Reading a nanobody interface on an HPt domain

The target is a histidine-containing phosphotransfer (HPt) domain-containing protein from Phyllobacteriaceae.

Target sequence: MAIEFTNAVNPQLKPEASENALPPIDLEHLARQTMGDPDLRREVLGMFLDQLTSTRAALAVEHGESRGRIAHTLRGAAAGIGAFAVSECAANVERSPDDPALVERLISLIDEVRAFTQAEIAVSDR

Starting nanobody sequence: QVQLVESGGGLVQAGDSLRLSCAASGRTSNIKTAGWFRQALGKEREFVAVILLMFGLTYYTDSVKGRFTISRDNAKNTVYLQMNSLKPEDTAVYYCARSTSGLIRKLVPPDEYDYWGQGTQVTVSS

Co-folded model of the target and the binder:
């Protein structure tokens, strides 16, 4: 089978592989961490949503060591929840807190996970 | 079967910082949350902060938001309260507490906590 190059072969074929990627939160991981307790799961998701919101705001105004501490806290919470892409990027920001590309990427991942978390809470409420 | 020991209290001036520690020992495997409370002379014990130990998610009373930070080191079974920009109104005996409940937004009343430390005095002079 010949390679399809008519669609900007390399750059365009790659960028949207993430459309079929795993959800922003590994929900099976979260179920294990909350031991199947639906009240705990709801509490954890609600508190994580609040933390994502406050962290996004803090990243815009904090710099240096303070930003690194904010990223460290998010890294731990995200890993526990199962938001592994957020956790990994937060670790990168922790190591290089004034790198604007890393901070911009972290904000983008936070926005994606916030939207997913809001939708997941809404489904649980039904 | 859980023993909690606070340390780090003392006499400081307004604007100073203090860090409280609360080390836990005994059978801690069922403990999900840790909190800090304080009691000023002649007042009821009031909620300060709580952390969900597995996830690092936190909740604070309004009067300390932005000034106090609760954190944990799970490997050491220790919880901390970093208190910055201290005010005379923060003068109190500070107590650490632990709970088997993970519903941290319902862990404001003291009677929701199963284990308590002895308390450590924090005095902030003007």
């Amino acid at each position: 089978m010949a390679i399809e190059f008519t669609n900007a072969v390399n750059p365009q074929l790659k960028p949207e592989a993430s459309e079929n990627a795993l959800p922003p939160i590994d929900l099976e991981h979260l179920a294990r961490q909350t031991m199947g307790d639906p009240d705990l799961r709801r509490e954890v998701l609600g508190m994580f949503l609040d933390q994502l919101t406050s962290t996004r705001a803090a990243l815009a105004v904090e710099h240096g060591e303070s930003r690194g501490r904010i990223a460290h806290t998010l890294r731990g919470a995200a890993a526990g929840i199962g938001a592994f892409a957020v956790s990994e990027c937060a670790a990168n920001v922790e190591r290089s807190p004034d790198d604007p590309a890393l901070v911009e990427r972290l904000i983008s991942l936070i926005d994606e996970v916030r939207a997913f978390t809001q939708a997941e809470i809404a489904v649980s409420d039904r | 079967q859980v023993q909690l020991v606070e340390s780090g209290g003392g006499l400081v001036q307004a604007g100073d910082s203090l860090r409280l520690s609360c080390a836990a020992s005994g059978r801690t495997s069922n403990i999900k949350t840790a909190g800090w409370f304080r009691q000023a002379l002649g007042k009821e014990r009031e909620f300060v902060a709580v952390i969900l130990l597995m996830f690092g998610l936190t909740y604070y009373t309004d009067s300390v938001k932005g000034r106090f930070t609760i954190s944990r080191d799970n490997a050491k079974n220790t919880v901390y309260l970093q208190m910055n920009s201290l005010k005379p109104e923060d003068t109190a005996v500070y107590y650490c507490a632990r709970s088997t409940s993970g519903l941290i937004r319902k862990l404001v009343p003291p009677d929701e906590y199963d284990y308590w430390g002895q308390g450590t005095q924090v005095t902030v002079s003007s």

The site is mostly helical. It combines the target's nonpolar L30, L40, V44, M47, F48, A77, G80 and I81 with polar Q33, T34 and Q51 and charged D39, R42 and E43, while M35 and D37 lie in a loop. Numbering runs sequentially along each chain, without an antibody scheme.

All structures and outcomes here come from computation, not from measurement. Each mutant carries one replacement in the nanobody and is compared with the incumbent, the best design so far.

What does L103G do in CDR3 of the starting nanobody?

Prediction: The replacement is computed to be unfavorable. The binder's L103 rests against target D39 and E43, whereas the glycine mutant cannot be placed with confidence. Removing the side chain probably costs both that contact and some loop rigidity.

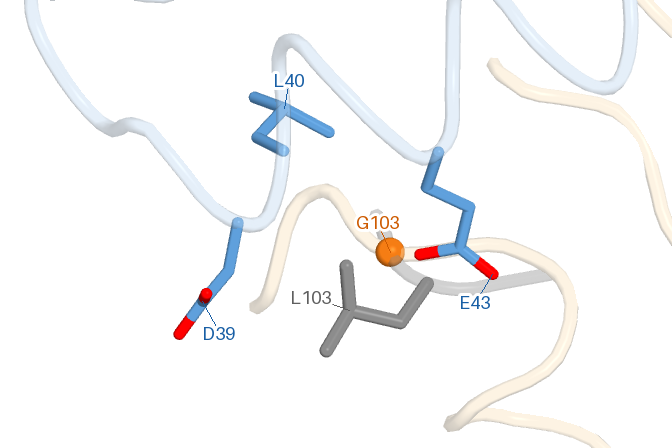
L103G near target D39, L40 and E43, with the old side chain gray, the new one orange and target residues blue. Only one of the repeated predictions is pictured each time, with dashes for its possible hydrogen bonds; some don't hold up in repeat predictions, and the text doesn't count them.

How does L57Y in CDR2 fare?

Prediction: It is computed to be strongly favorable, and this mutant becomes the incumbent. Leucine touches target V44, M47 and F48; tyrosine keeps M47 and F48 and reaches Q51 with a hydrogen bond. A ring with a polar tip seems suited to a nonpolar patch edged by an amide. Elsewhere, binder K32 gains target M35 and binder F55 gains L30, although binder I104 and R105 lose their backbone hydrogen bonds to E43, and R105 leaves M47.

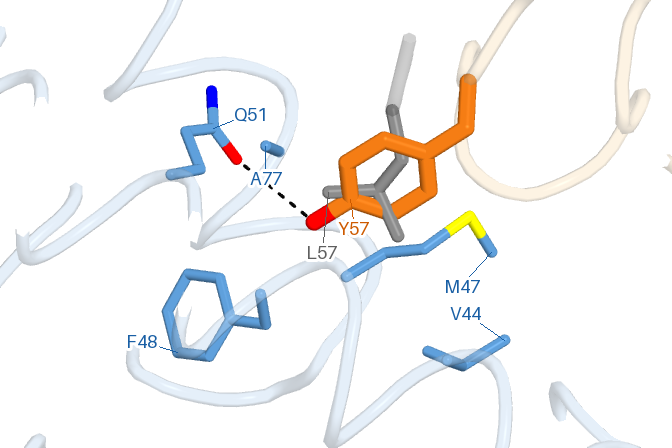
L57Y with target V44, M47, F48, Q51 and A77.

With Y57 in place, what follows from I104F in CDR3?

Prediction: This mutant is computed to be unfavorable. Both side chains lie against target M47, so the larger ring finds no new partner. Binder M54 gains contact with target Q33, but binder L103 loses E43, which may mean that the ring disturbs its own loop.

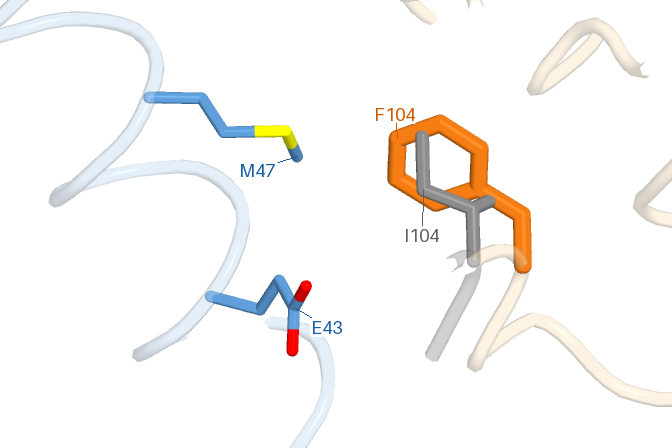
I104F beside target E43 and M47.

What is the effect of L103R in CDR3?

Prediction: The effect is computed to be strongly unfavorable. Arginine trades leucine's contact with target D39 and E43 for a salt bridge to D39. Binder I104 regains its backbone hydrogen bond to E43, but binder R105 loses its salt bridge there. The new charge pair apparently fails to repay the interactions it displaces.

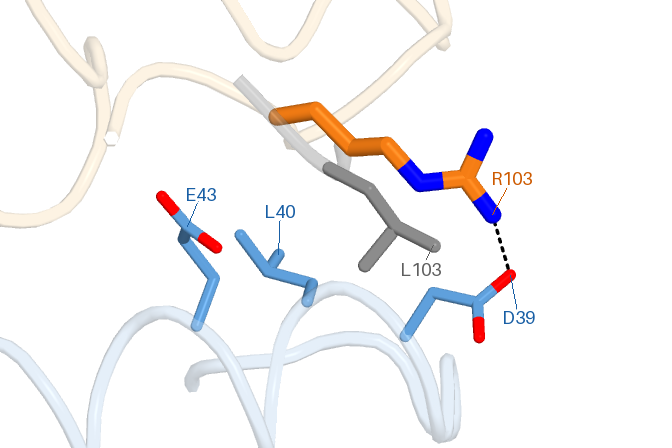
L103R near target D39, L40 and E43.

How does I104S in CDR3 compare with the incumbent?

Prediction: Serine is computed to be unfavorable. It gives up isoleucine's contact with target M47 and hydrogen-bonds to E43 through both backbone and side chain, while the salt bridge from binder R105 to E43 disappears. Taken with I104F, this suggests that a medium-sized aliphatic residue fits best.

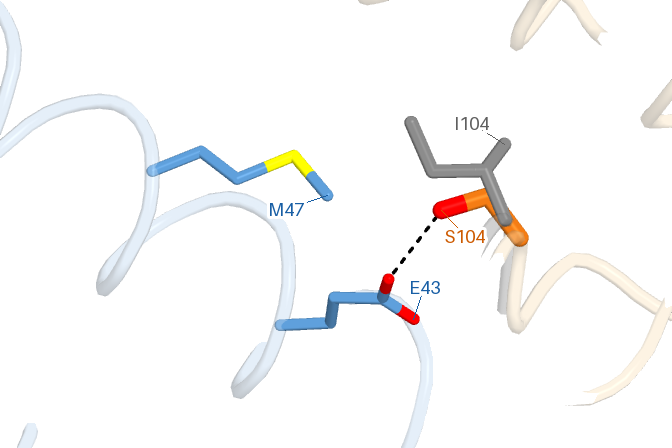
I104S beside target E43 and M47.

What happens with Y57F in CDR2?

Prediction: The change is computed to be unfavorable. Phenylalanine still touches target M47 and F48 and adds A77, but it loses Q51 and the hydrogen bond. Since the two residues differ only by a hydroxyl, that group appears to supply part of tyrosine's advantage.

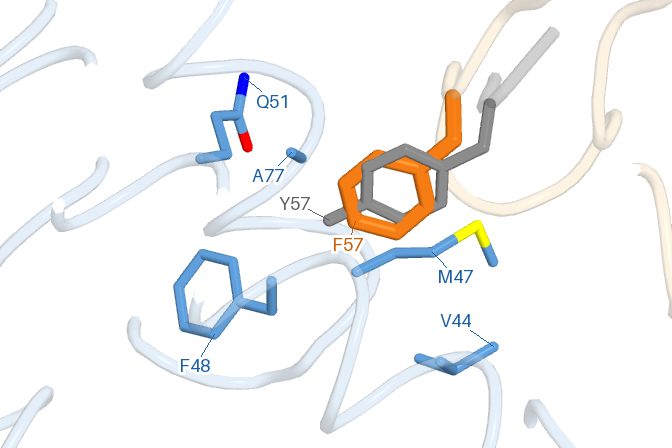
Y57F with target V44, M47, F48, Q51 and A77.

What comes of F55D in CDR2?

Prediction: It is computed to be highly unfavorable. The incumbent's F55 nestles among target L30, Q33, T34, V44, G80 and I81, and with aspartate the model finds no reliable binding arrangement. A small charged group would fill this largely nonpolar pocket poorly and be costly to pull out of water.

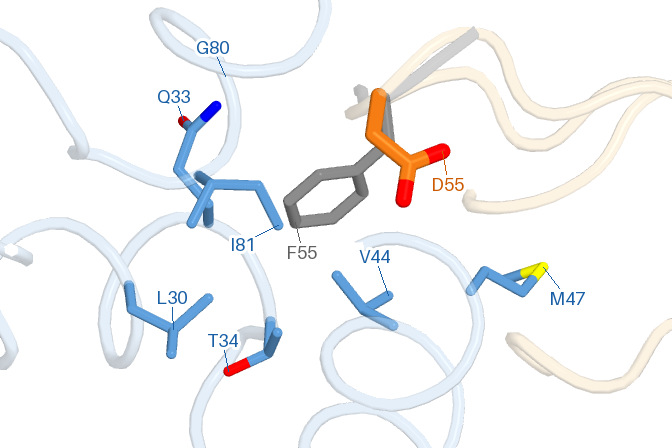
F55D laid onto the earlier design's pose, among target L30, Q33, T34, V44, M47, G80 and I81.

How does K32L in CDR1 turn out?

Prediction: Leucine is computed to be strongly unfavorable. Binder K32 lies along target M35 and L40 and forms a salt bridge with D37; the mutant's placement is uncertain. Leucine offers nonpolar surface but lacks lysine's reach and charge, which likely matter beside this acidic loop residue.

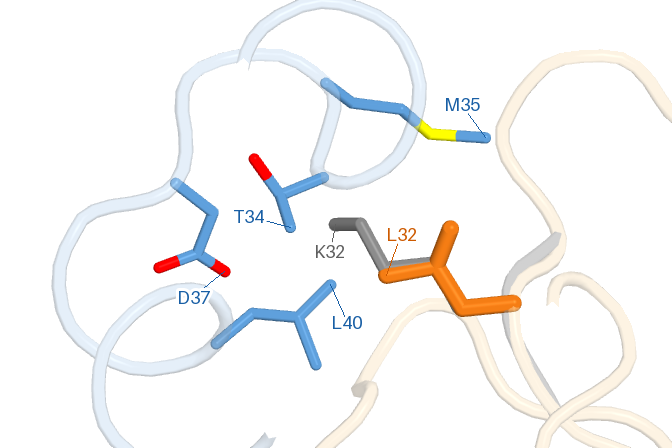
K32L overlaid on the earlier design's pose, near target T34, M35, D37 and L40.

What does L52A do in CDR2?

Prediction: The replacement is computed to be unfavorable. Leucine touches target L40, whereas alanine makes no consistent contact. Binder K32, F55 and Y57 pick up target D37, L40 and V44 respectively, and binder L103 loses E43. A methyl group may be too small to fill the space, even with its neighbors adjusting.

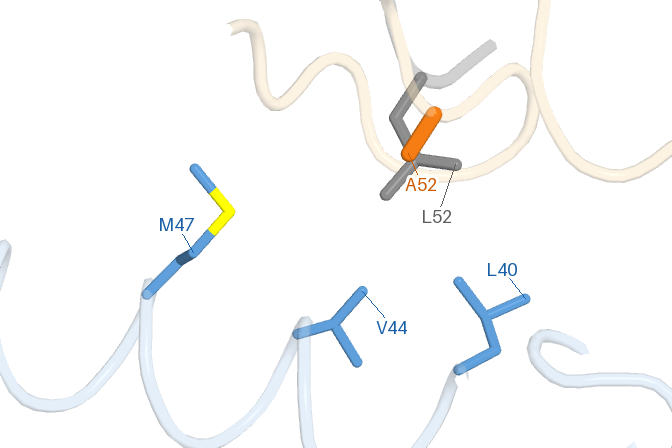
L52A near target L40, V44 and M47.

What is the outcome of M54L in CDR2?

Prediction: This mutant is computed to be unfavorable. Methionine only grazes target Q33 and G80, while leucine sits more fully against Q33. The contacts do not explain the decline.

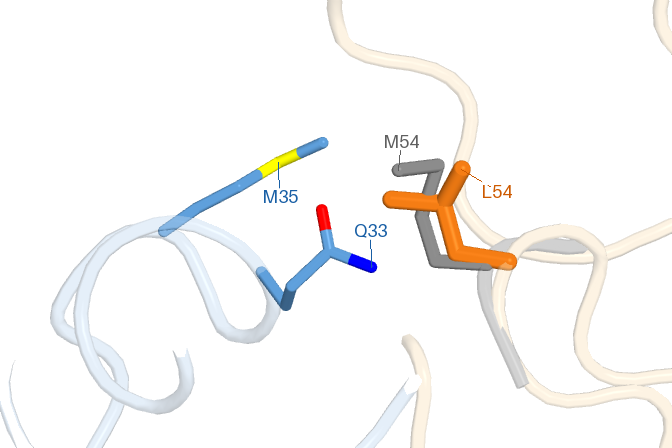
M54L beside target Q33 and M35.

How does F55Y in CDR2 fare?

Prediction: Tyrosine is computed to be highly unfavorable. Phenylalanine's fit among target L30, Q33, T34, V44, G80 and I81 gives way to a complex that cannot be modelled confidently. The pocket may lack room or a bonding partner for the hydroxyl. As with aspartate, a polar group appears poorly tolerated here.

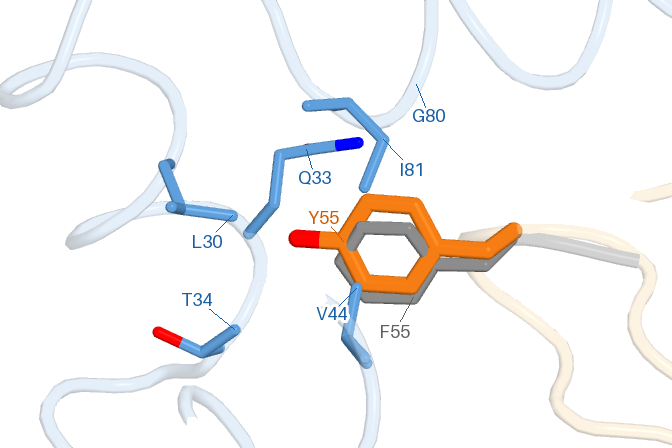
F55Y laid onto the earlier design's pose, among target L30, Q33, T34, V44, G80 and I81.

What follows from L52V in CDR2?

Prediction: Valine is computed to be favorable, and the incumbent now carries both L57Y and L52V. Position 52 switches its contact from target L40 to M47. Binder I104 now touches L40, binder G102 forms a backbone-to-backbone hydrogen bond with it, and binder K32 lies closer against D37, though binder L103 loses E43. Valine may leave CDR3 room to settle while keeping bulk that alanine lacks.

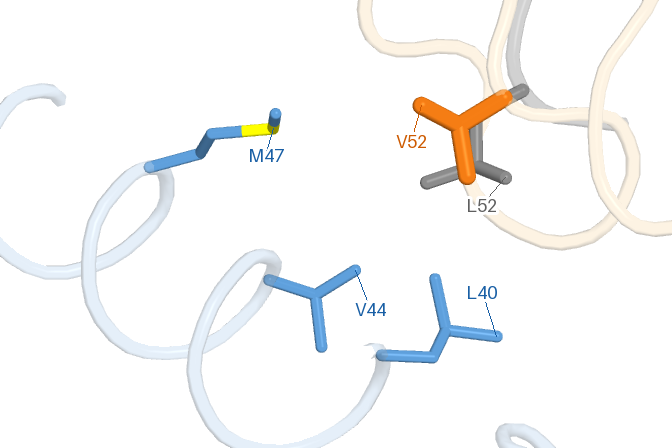
L52V near target L40, V44 and M47.

With V52 in place, what does K32L do?

Prediction: It is again computed to be strongly unfavorable. Lysine contacts target M35, D37 and L40 and keeps its salt bridge to D37, while leucine yields no dependable model of the complex. The same result in both backgrounds supports a role for the long, charged side chain.

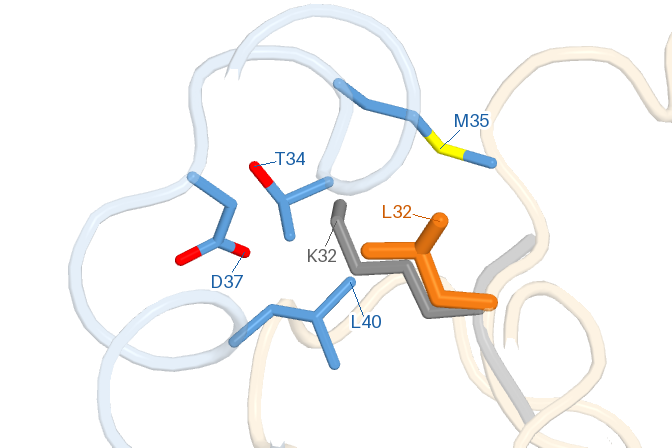
K32L overlaid on the earlier design's pose, with target T34, M35, D37 and L40.

What is the effect of I31W in CDR1?

Prediction: The effect is computed to be highly unfavorable. Isoleucine and tryptophan alike merely brush target M35, so the contacts do not account for the drop. The bulky ring might disturb the loop that presents binder K32, but that is conjecture.

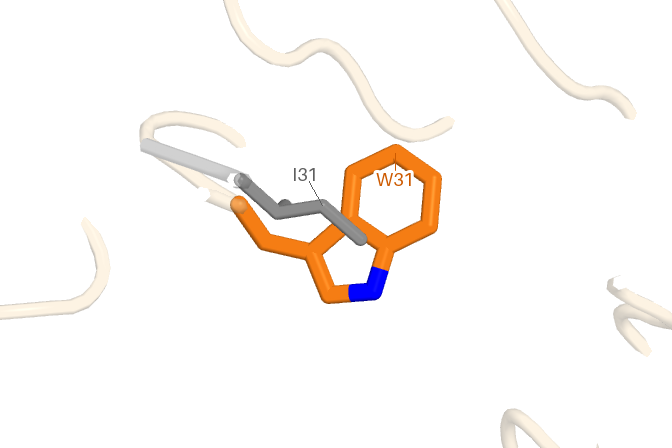
I31W, with no target residue close enough to be drawn.

How does S101T in CDR3 compare?

Prediction: Threonine is computed to be unfavorable. Neither residue holds a lasting contact with the target, leaving no direct explanation. Branching next to the backbone could alter the loop's preferred shape.

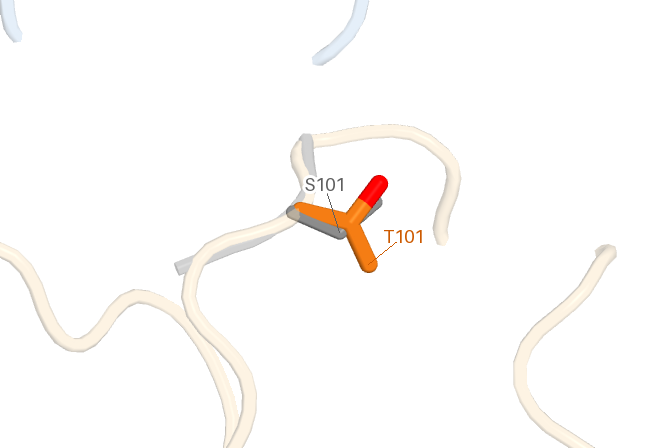
S101T, with no target residue within drawing range.

What happens with L103Y in CDR3?

Prediction: This replacement is computed to be unfavorable. Leucine touches target D39, and tyrosine keeps that contact while adding a hydrogen bond to it, so the contacts alone do not explain the loss. As with arginine, a polar link to D39 brings no net gain, perhaps because water already satisfies that carboxylate.

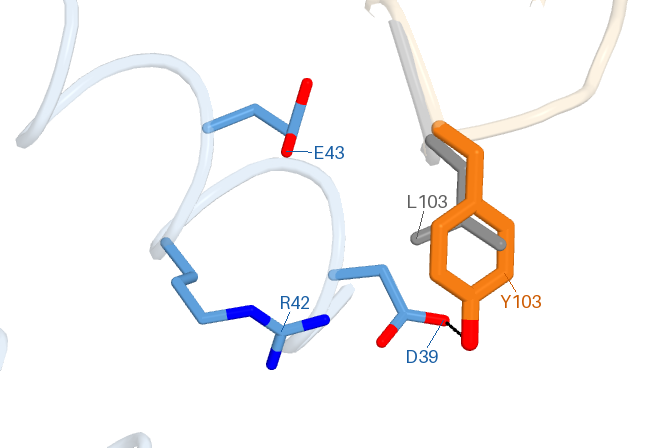
L103Y near target D39, R42 and E43.

How does Y57F turn out alongside V52?

Prediction: Here it is computed to be strongly unfavorable. Binder Y57 touches target M47 and hydrogen-bonds to Q51, and without the hydroxyl the nanobody has no well-defined placement. The penalty is greater than it is with L52, suggesting that this arrangement leans more heavily on the bond to Q51.

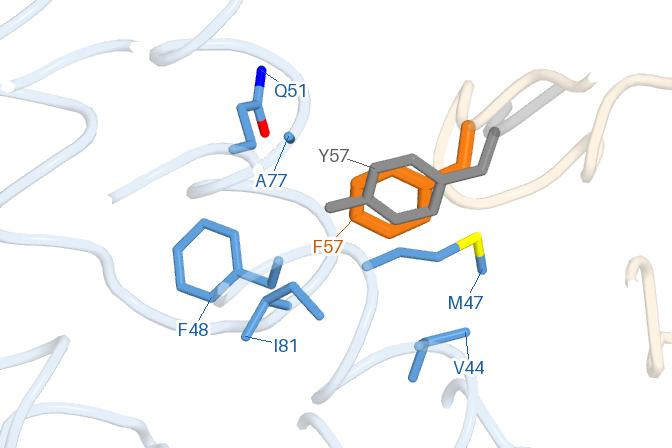
Y57F with target V44, M47, F48, Q51, A77 and I81.

What comes of R105K in CDR3?

Prediction: Lysine is computed to be highly unfavorable. Arginine, despite the like charge of target R42 nearby, lies against E43 and forms a salt bridge and a backbone hydrogen bond with it. Lysine keeps only the backbone bond, and the nanobody shifts. Binder K32 loses its close fit against D37, and binder G102 and I104 lose their hold on L40. Arginine's broad guanidinium group seems to provide a geometry that charge alone cannot.

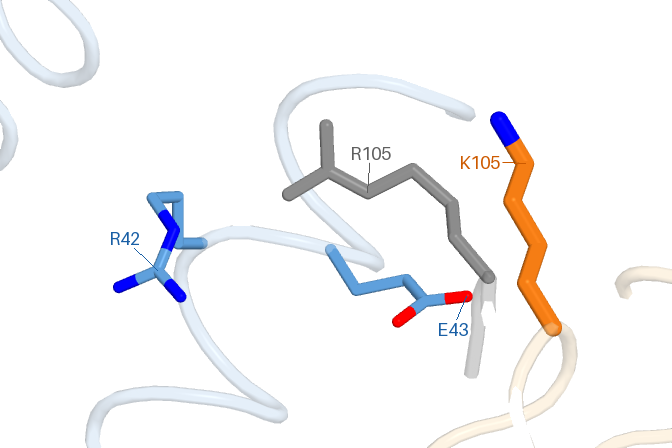
R105K beside target R42 and E43.

The best design overall carries L52V and L57Y. It is computed to be strongly favorable relative to the start, with a confidently predicted interface.

Final nanobody sequence: QVQLVESGGGLVQAGDSLRLSCAASGRTSNIKTAGWFRQALGKEREFVAVIVLMFGYTYYTDSVKGRFTISRDNAKNTVYLQMNSLKPEDTAVYYCARSTSGLIRKLVPPDEYDYWGQGTQVTVSS

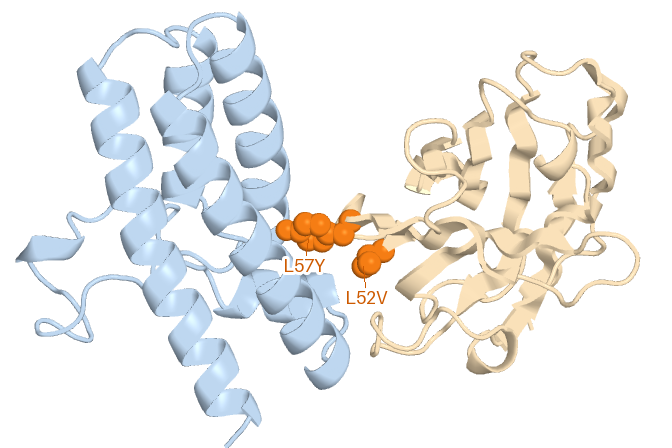
The whole final complex, with the target pale blue, the binder pale orange and the side chains that differ from the start as orange spheres.

On this target, the predictions favor a nonpolar center bordered by well-placed polar anchors. In CDR2, that means phenylalanine at 55 for the pocket around target L30, V44, G80 and I81, tyrosine at 57 to touch M47 and bond to Q51, and compact valine at 52 against M47. The charged anchors are lysine at binder position 32 for target D37 and arginine at 105 for E43. In CDR3, aliphatic L103 meets target D39 and I104 meets L40, E43 and M47, while the backbone at G102 bonds to L40.

The predictions disfavor polar groups at binder position 55, removing the hydroxyl at 57, shrinking 52 to alanine, and swapping either charged anchor, even arginine for lysine. They also disfavor trading the aliphatic side chains at 103 and 104 for rings, very small residues or new polar bonds. Binder I31, M54 and S101 touch the target little or not at all, yet the replacement tried at each is computed to be unfavorable, so sparse contact does not make a position free to change.